# Shaping a nanobody against a HicB-like antitoxin

The target is a HicB-like antitoxin domain-containing protein from Bacteroidales.

Target sequence: MGTISIIIERADDGTYGAYAENVPGIYGMGRTAAEVKQSIRDAIDTVKESLDTPPPAVLLGDYELAFHYATAEIYS

Starting nanobody, numbered sequentially along the chain: QLQLVESGGGLVQPGGSLRLSCAASGFTFSDFAMAWVRQPHGKGLEYIATIFPFGNGKWYSDSVKGRFTISRDNAKNTLYLQMNSLKPEDTAMYYCARLRGFFSEESIEYKGQGTQVTVSS

Predicted complex (target, then binder):
Amino acid sequence: MGTISIIIERADDGTYGAYAENVPGIYGMGRTAAEVKQSIRDAIDTVKESLDTPPPAVLLGDYELAFHYATAEIYS
Amino acid sequence: QLQLVESGGGLVQPGGSLRLSCAASGFTFSDFAMAWVRQPHGKGLEYIATIFPFGNGKWYSDSVKGRFTISRDNAKNTLYLQMNSLKPEDTAMYYCARLRGFFSEESIEYKGQGTQVTVSS
Repeated sequence: MGTISIIIERADDGTYGAYAENVPGIYGMGRTAAEVKQSIRDAIDTVKESLDTPPPAVLLGDYELAFHYATAEIYS
Repeated sequence: QLQLVESGGGLVQPGGSLRLSCAASGFTFSDFAMAWVRQPHGKGLEYIATIFPFGNGKWYSDSVKGRFTISRDNAKNTLYLQMNSLKPEDTAMYYCARLRGFFSEESIEYKGQGTQVTVSS
């Protein structure tokens, strides 16, 4: 089972952005922490459905998401 | 070899428009979020616009929201910035950036040489 580490950042205007630390191409954004986490899940689904590029191997097996805030350590 | 080459800058009057381009090579462009960042003379970098790999998410700073539009063409490995209603405050060196994250200087993995935009009467 693999772990995908997601780093959540907050802009000065309150927008959340997120990216996978160890998986290229996984990015999310939202106005709340809940929205950005859902955006990450949607981005993973998009990558897994891509016909032009095979998904990274970690996405093809069992994995879990670990969310980490850049300015504080917060996990779900 | 990884390269980001910006173009399209110049001198423009207030209220004018410019379109910046960034040609990317040496990496899988469609795997990365990209940004335009700018640096006014003698000041730090400012993130102005970010776009997700598939064009499915965009972010703009409040200073440019409603005036600038970021876009990308993954088939041509090119990032764009359409700048409308330009103000003297938009005068800066504009850089194309490949990102790991979004909002910190450490999130910029690579940036190009820049293209100068000068907005002056």

All structures and effects here are computed predictions, plausible but untested by experiment.

## Around the target's strands

The first design carries R100V and performs about the same in silico. The binder's R100 rests against target Y19, which the shorter valine only grazes, so close packing here seems dispensable. The starting sequence remains the working design.

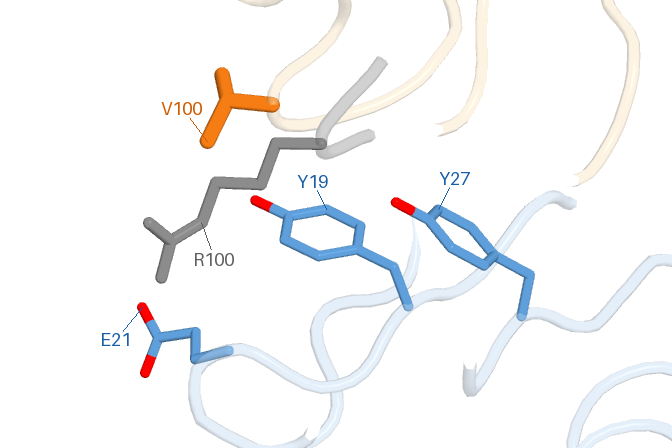
R100V beside target Y19, E21 and Y27, with the old side chain gray, the new one orange and target residues blue. Each close-up shows one of several predicted models, with close polar atoms joined by dashes; some don't hold up in repeat predictions, and the text doesn't count them.

With W59Y, the modelled interface holds level. Both rings hydrogen-bond to target D13 and lie against T15, though tyrosine trades contact with target M29 for packing on D13. The replacement is not kept.

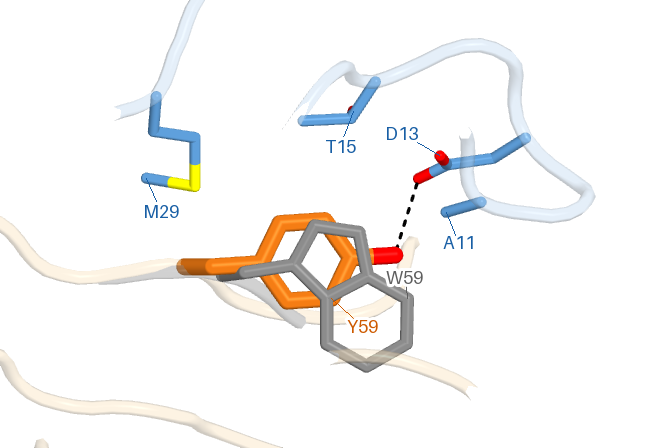
W59Y near target A11, D13, T15 and M29.

F103W also makes little difference to predicted binding and is set aside. Phenylalanine touches target A11 and has a backbone hydrogen bond to E9. Tryptophan spreads over target E9 to A11 and T15 to G17, but that bond disappears, as does one from binder S107 to E9. The gains and losses may cancel.

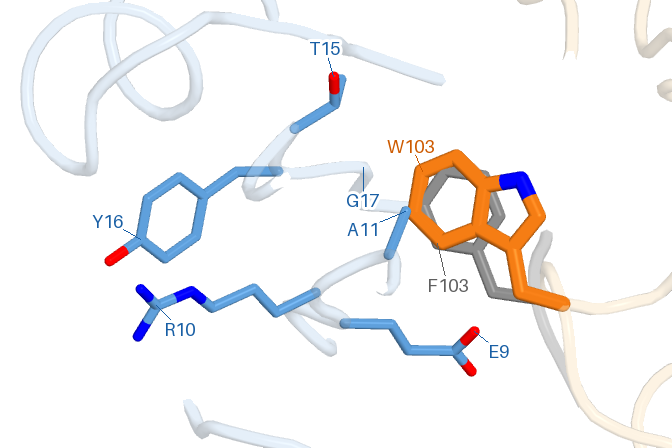
F103W against target E9 to A11 and T15 to G17.

F32L/F52Y is expected to be a weaker binder. Beforehand, binder F32 skims target Y27, while F52 covers target Y27, G28 and M29. The variant cannot be placed reliably on the target, and neither replacement can be blamed alone.

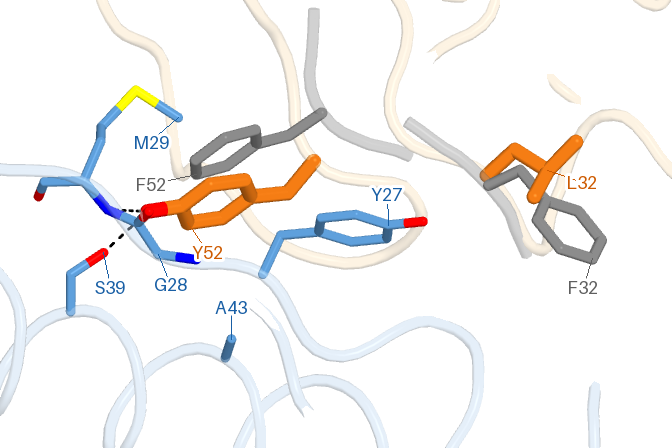
F32L/F52Y with target Y27, G28 and M29.

## The long binder loop at target E9 and Y19

S107N outperforms the start in silico and becomes the working design. Asparagine hydrogen-bonds to target E9, as serine does, and binder F102 gains contact with target M29. The longer amide may reach the carboxylate while letting the loop settle more comfortably.

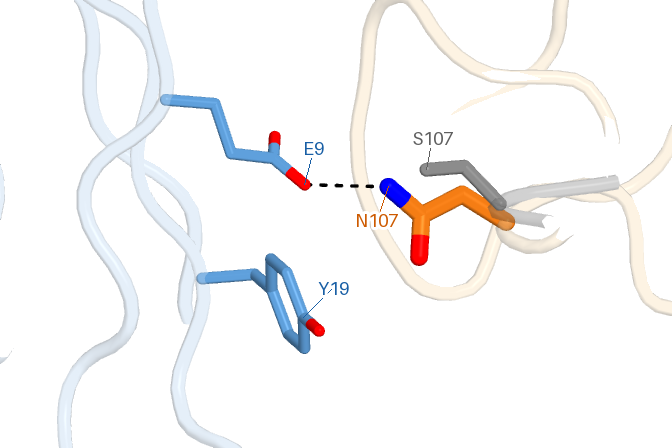
S107N beside target E9 and Y19.

The modelled interface deteriorates with F32V/F103H. Binder position 32 still only brushes target Y27. F103, which in the working design lies across target E9, R10, A11 and M29, gives way to a histidine that packs only on A11, with a backbone hydrogen bond to E9. Binder F102 swaps target A18 and Y27 for E9 and A11, and binder D31 picks up target P24. The more polar ring may unsettle the loop, though its effect is not isolated.

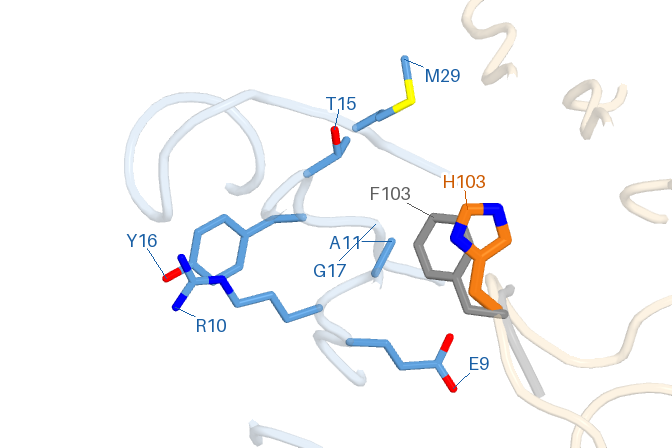
F103H among target E9, R10, A11 and M29.

R100L is expected to be a far weaker binder. Arginine leans on target Y19, whereas the leucine variant has no dependable binding pose. Since valine is tolerated, loss of charge alone is an unlikely explanation.

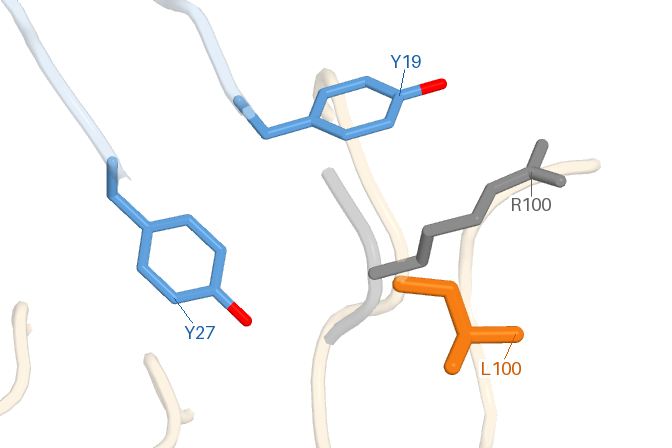
R100L overlaid on the earlier design's pose, near target Y19 and Y27.

P53S/N107K underperforms in silico. It replaces both a rigid proline set against target Y27 and the asparagine bonded to target E9. Lysine could in principle pair with that glutamate, but no trustworthy complex emerges to show which change does the harm.

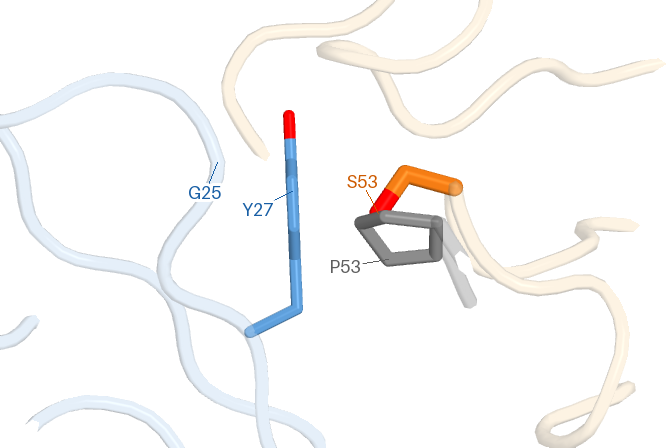
P53S beside target G25 and Y27.

With G101R, the modelled interface deteriorates sharply. The glycine makes only glancing contact with target E9 and Y19, and the variant's placement is uncertain. The loop may need glycine's small size or backbone freedom.

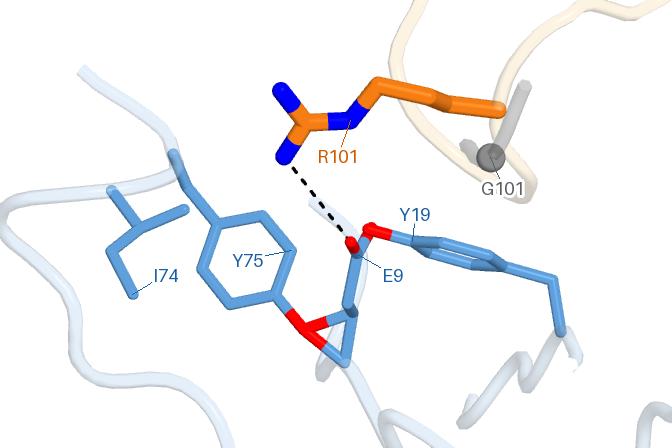
G101R near target E9, Y19, I74 and Y75.

## The target stretch from G25 to M29

F52L is expected to be a stronger binder, and it joins S107N in the working design. Leucine keeps phenylalanine's contacts with target G28 and M29 while easing away from Y27 in this model. A smaller, flexible hydrophobic side chain may fit this strand better than a flat ring.

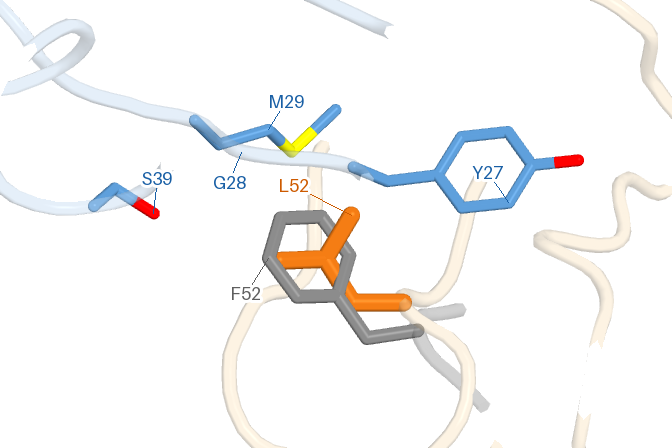
F52L against target Y27, G28, M29 and S39.

A33L underperforms this working design in silico. Both side chains touch target Y27, but binder L52 loses contact with target G28. The added bulk plausibly crowds a spot that alanine already fills.

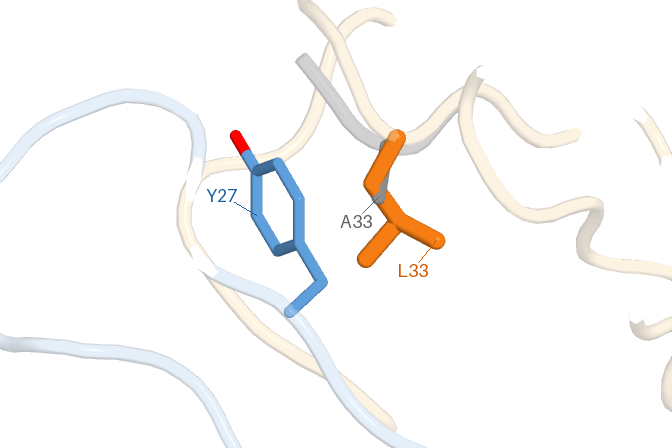
A33L beside target Y27.

With D31L/F54L, the modelled interface improves, and both replacements are carried forward. Binder L31 retains the backbone-to-backbone hydrogen bond with target G25 and adds packing there. Binder L54 largely gives up the contact phenylalanine makes with target T46. The new nonpolar contact may outweigh that loss, but the credit belongs to the pair.

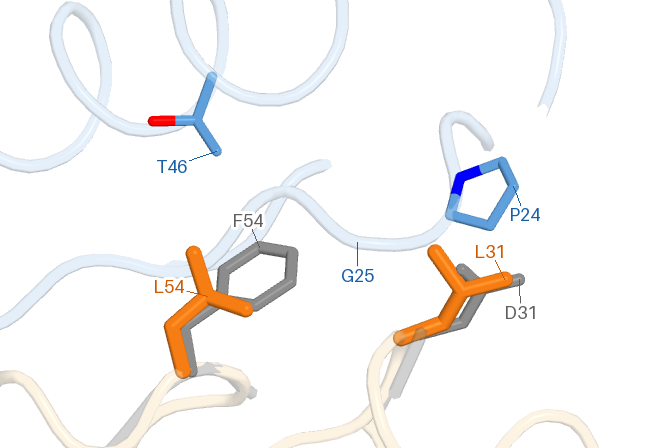
D31L/F54L near target P24, G25 and T46.

## Beside target Y19 and Y27

R100F underperforms by a wide margin in silico. Phenylalanine sits against target Y19 as arginine does, so the contacts do not explain the drop.

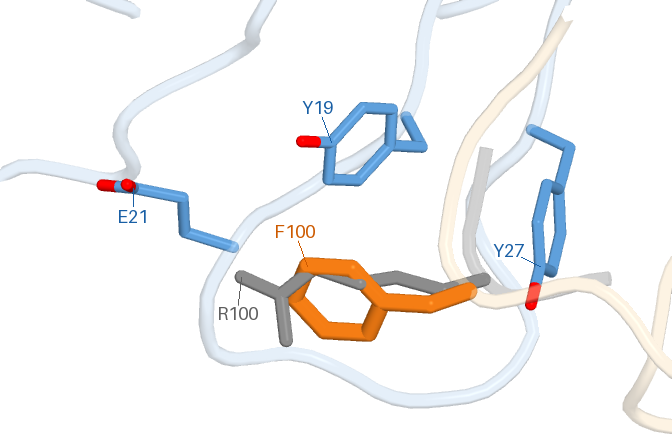
R100F with target Y19, E21 and Y27.

Restoring phenylalanine through L52F is expected to give a much weaker binder. In this background, either residue contacts target Y27, G28 and M29, and the differences lie elsewhere. Binder K65 loses a salt bridge to target D13, while binder L31 and F103 stop packing on target G25 and E9, respectively. Binder A33 gains a backbone hydrogen bond to target Y27, and F103 reaches target M29. The ring may shift how the whole nanobody sits, at a net cost.

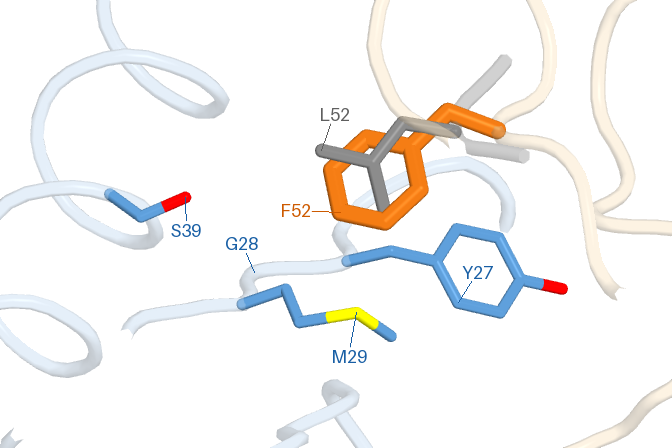
L52F against target Y27, G28, M29 and S39.

The modelled interface also deteriorates greatly with F32G/L52F. Binder position 52 keeps the same partners, while glycine loses F32's faint touch on target Y27. L52F alone causes a large drop, so glycine's share is unclear.

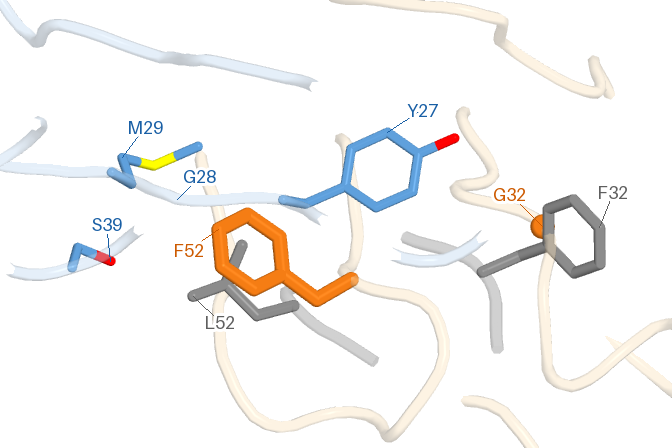
F32G/L52F near target Y27, G28 and M29.

## Along target E9 to A11 and neighboring Y19

F32Y/N107S is expected to be a weaker binder. Tyrosine, like phenylalanine, hardly meets target Y27, and serine here fails to make asparagine's hydrogen bond to target E9. That agrees with the earlier benefit of S107N, although F32Y may contribute.

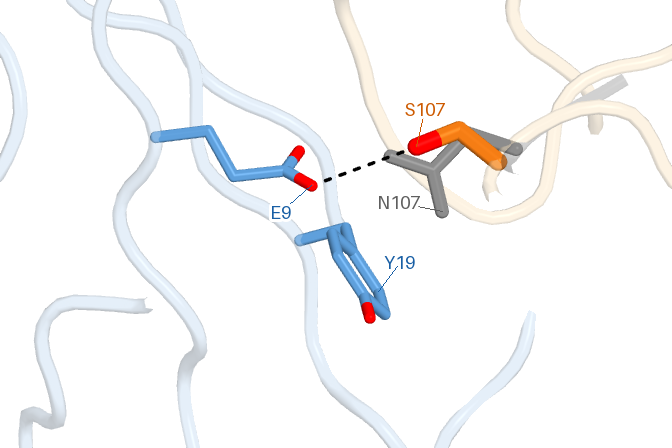
N107S beside target E9 and Y19.

R100Y underperforms heavily in silico. Tyrosine preserves the contact with target Y19, and binder F102 and F103 even add packing on target Y19 and G17, respectively. The contacts offer no clear cause, and having more of them does not ensure a better prediction.

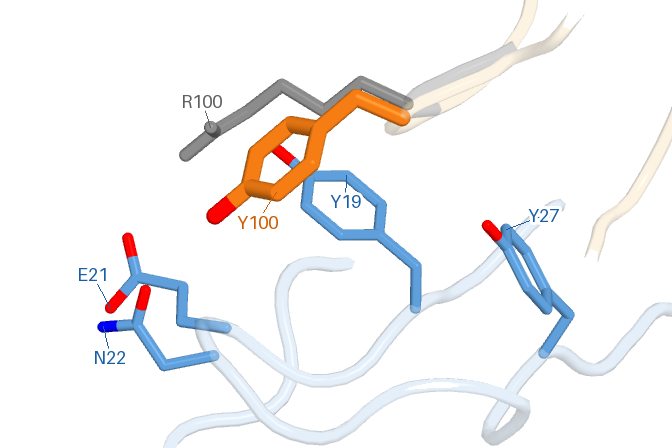
R100Y with target Y19, E21, N22 and Y27.

With F103L, the modelled interface deteriorates steeply. Phenylalanine spans target E9, R10 and A11, but leucine reaches only A11, and binder W59 loses its own contact with that alanine. Given that tryptophan is tolerated, this strand appears to favor a broad aromatic face.

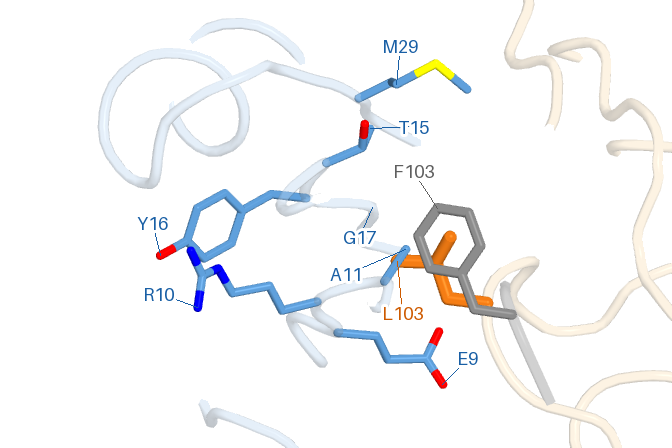
F103L among target E9, R10, A11 and M29.

## The whole interface

The best design combines D31L/F52L/F54L/S107N. It far outperforms the start in silico, and its interface is predicted with moderate confidence.

Its sequence: QLQLVESGGGLVQPGGSLRLSCAASGFTFSLFAMAWVRQPHGKGLEYIATILPLGNGKWYSDSVKGRFTISRDNAKNTLYLQMNSLKPEDTAMYYCARLRGFFSEENIEYKGQGTQVTVSS

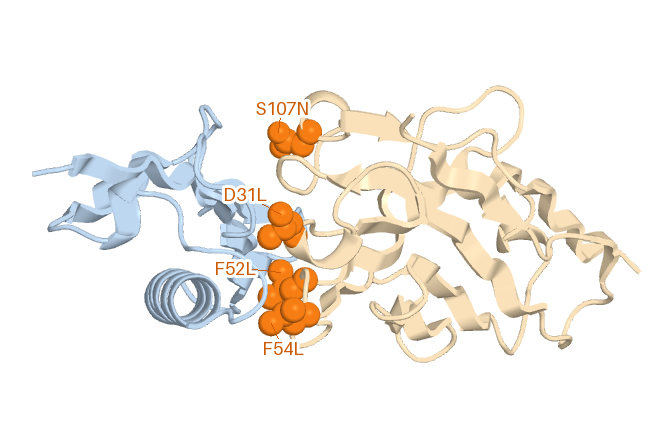
The whole complex, with the target pale blue, the binder pale orange and side chains that differ from the start as orange spheres.

The predictions favor compact nonpolar side chains around target Y27 to M29, supplied by binder A33, L52 and P53. Nearby, binder L31 holds target G25 through a backbone bond and packing, though its benefit is seen only together with L54.

Across the target's strands, the favored design presents aromatic rings. Binder F103 covers target E9 to A11, binder F102 lies on target G17, A18, Y27 and M29, and binder W59 meets target A11, T15 and M29. Polar links complete the site: target E9 bonds to binder N107 and the F102 backbone, target D13 to binder W59 and K65, and target Y27 to the binder's L99 backbone.

The predictions disfavor extra bulk at binder positions 33 and 52, leucine at 103 and arginine in place of G101. At 100, they accept arginine or, in the starting background, valine, but strongly disfavor the larger hydrophobic leucine, phenylalanine and tyrosine. Keeping F32 is the cautious choice: every design that replaces it fares worse, though each also carries another change.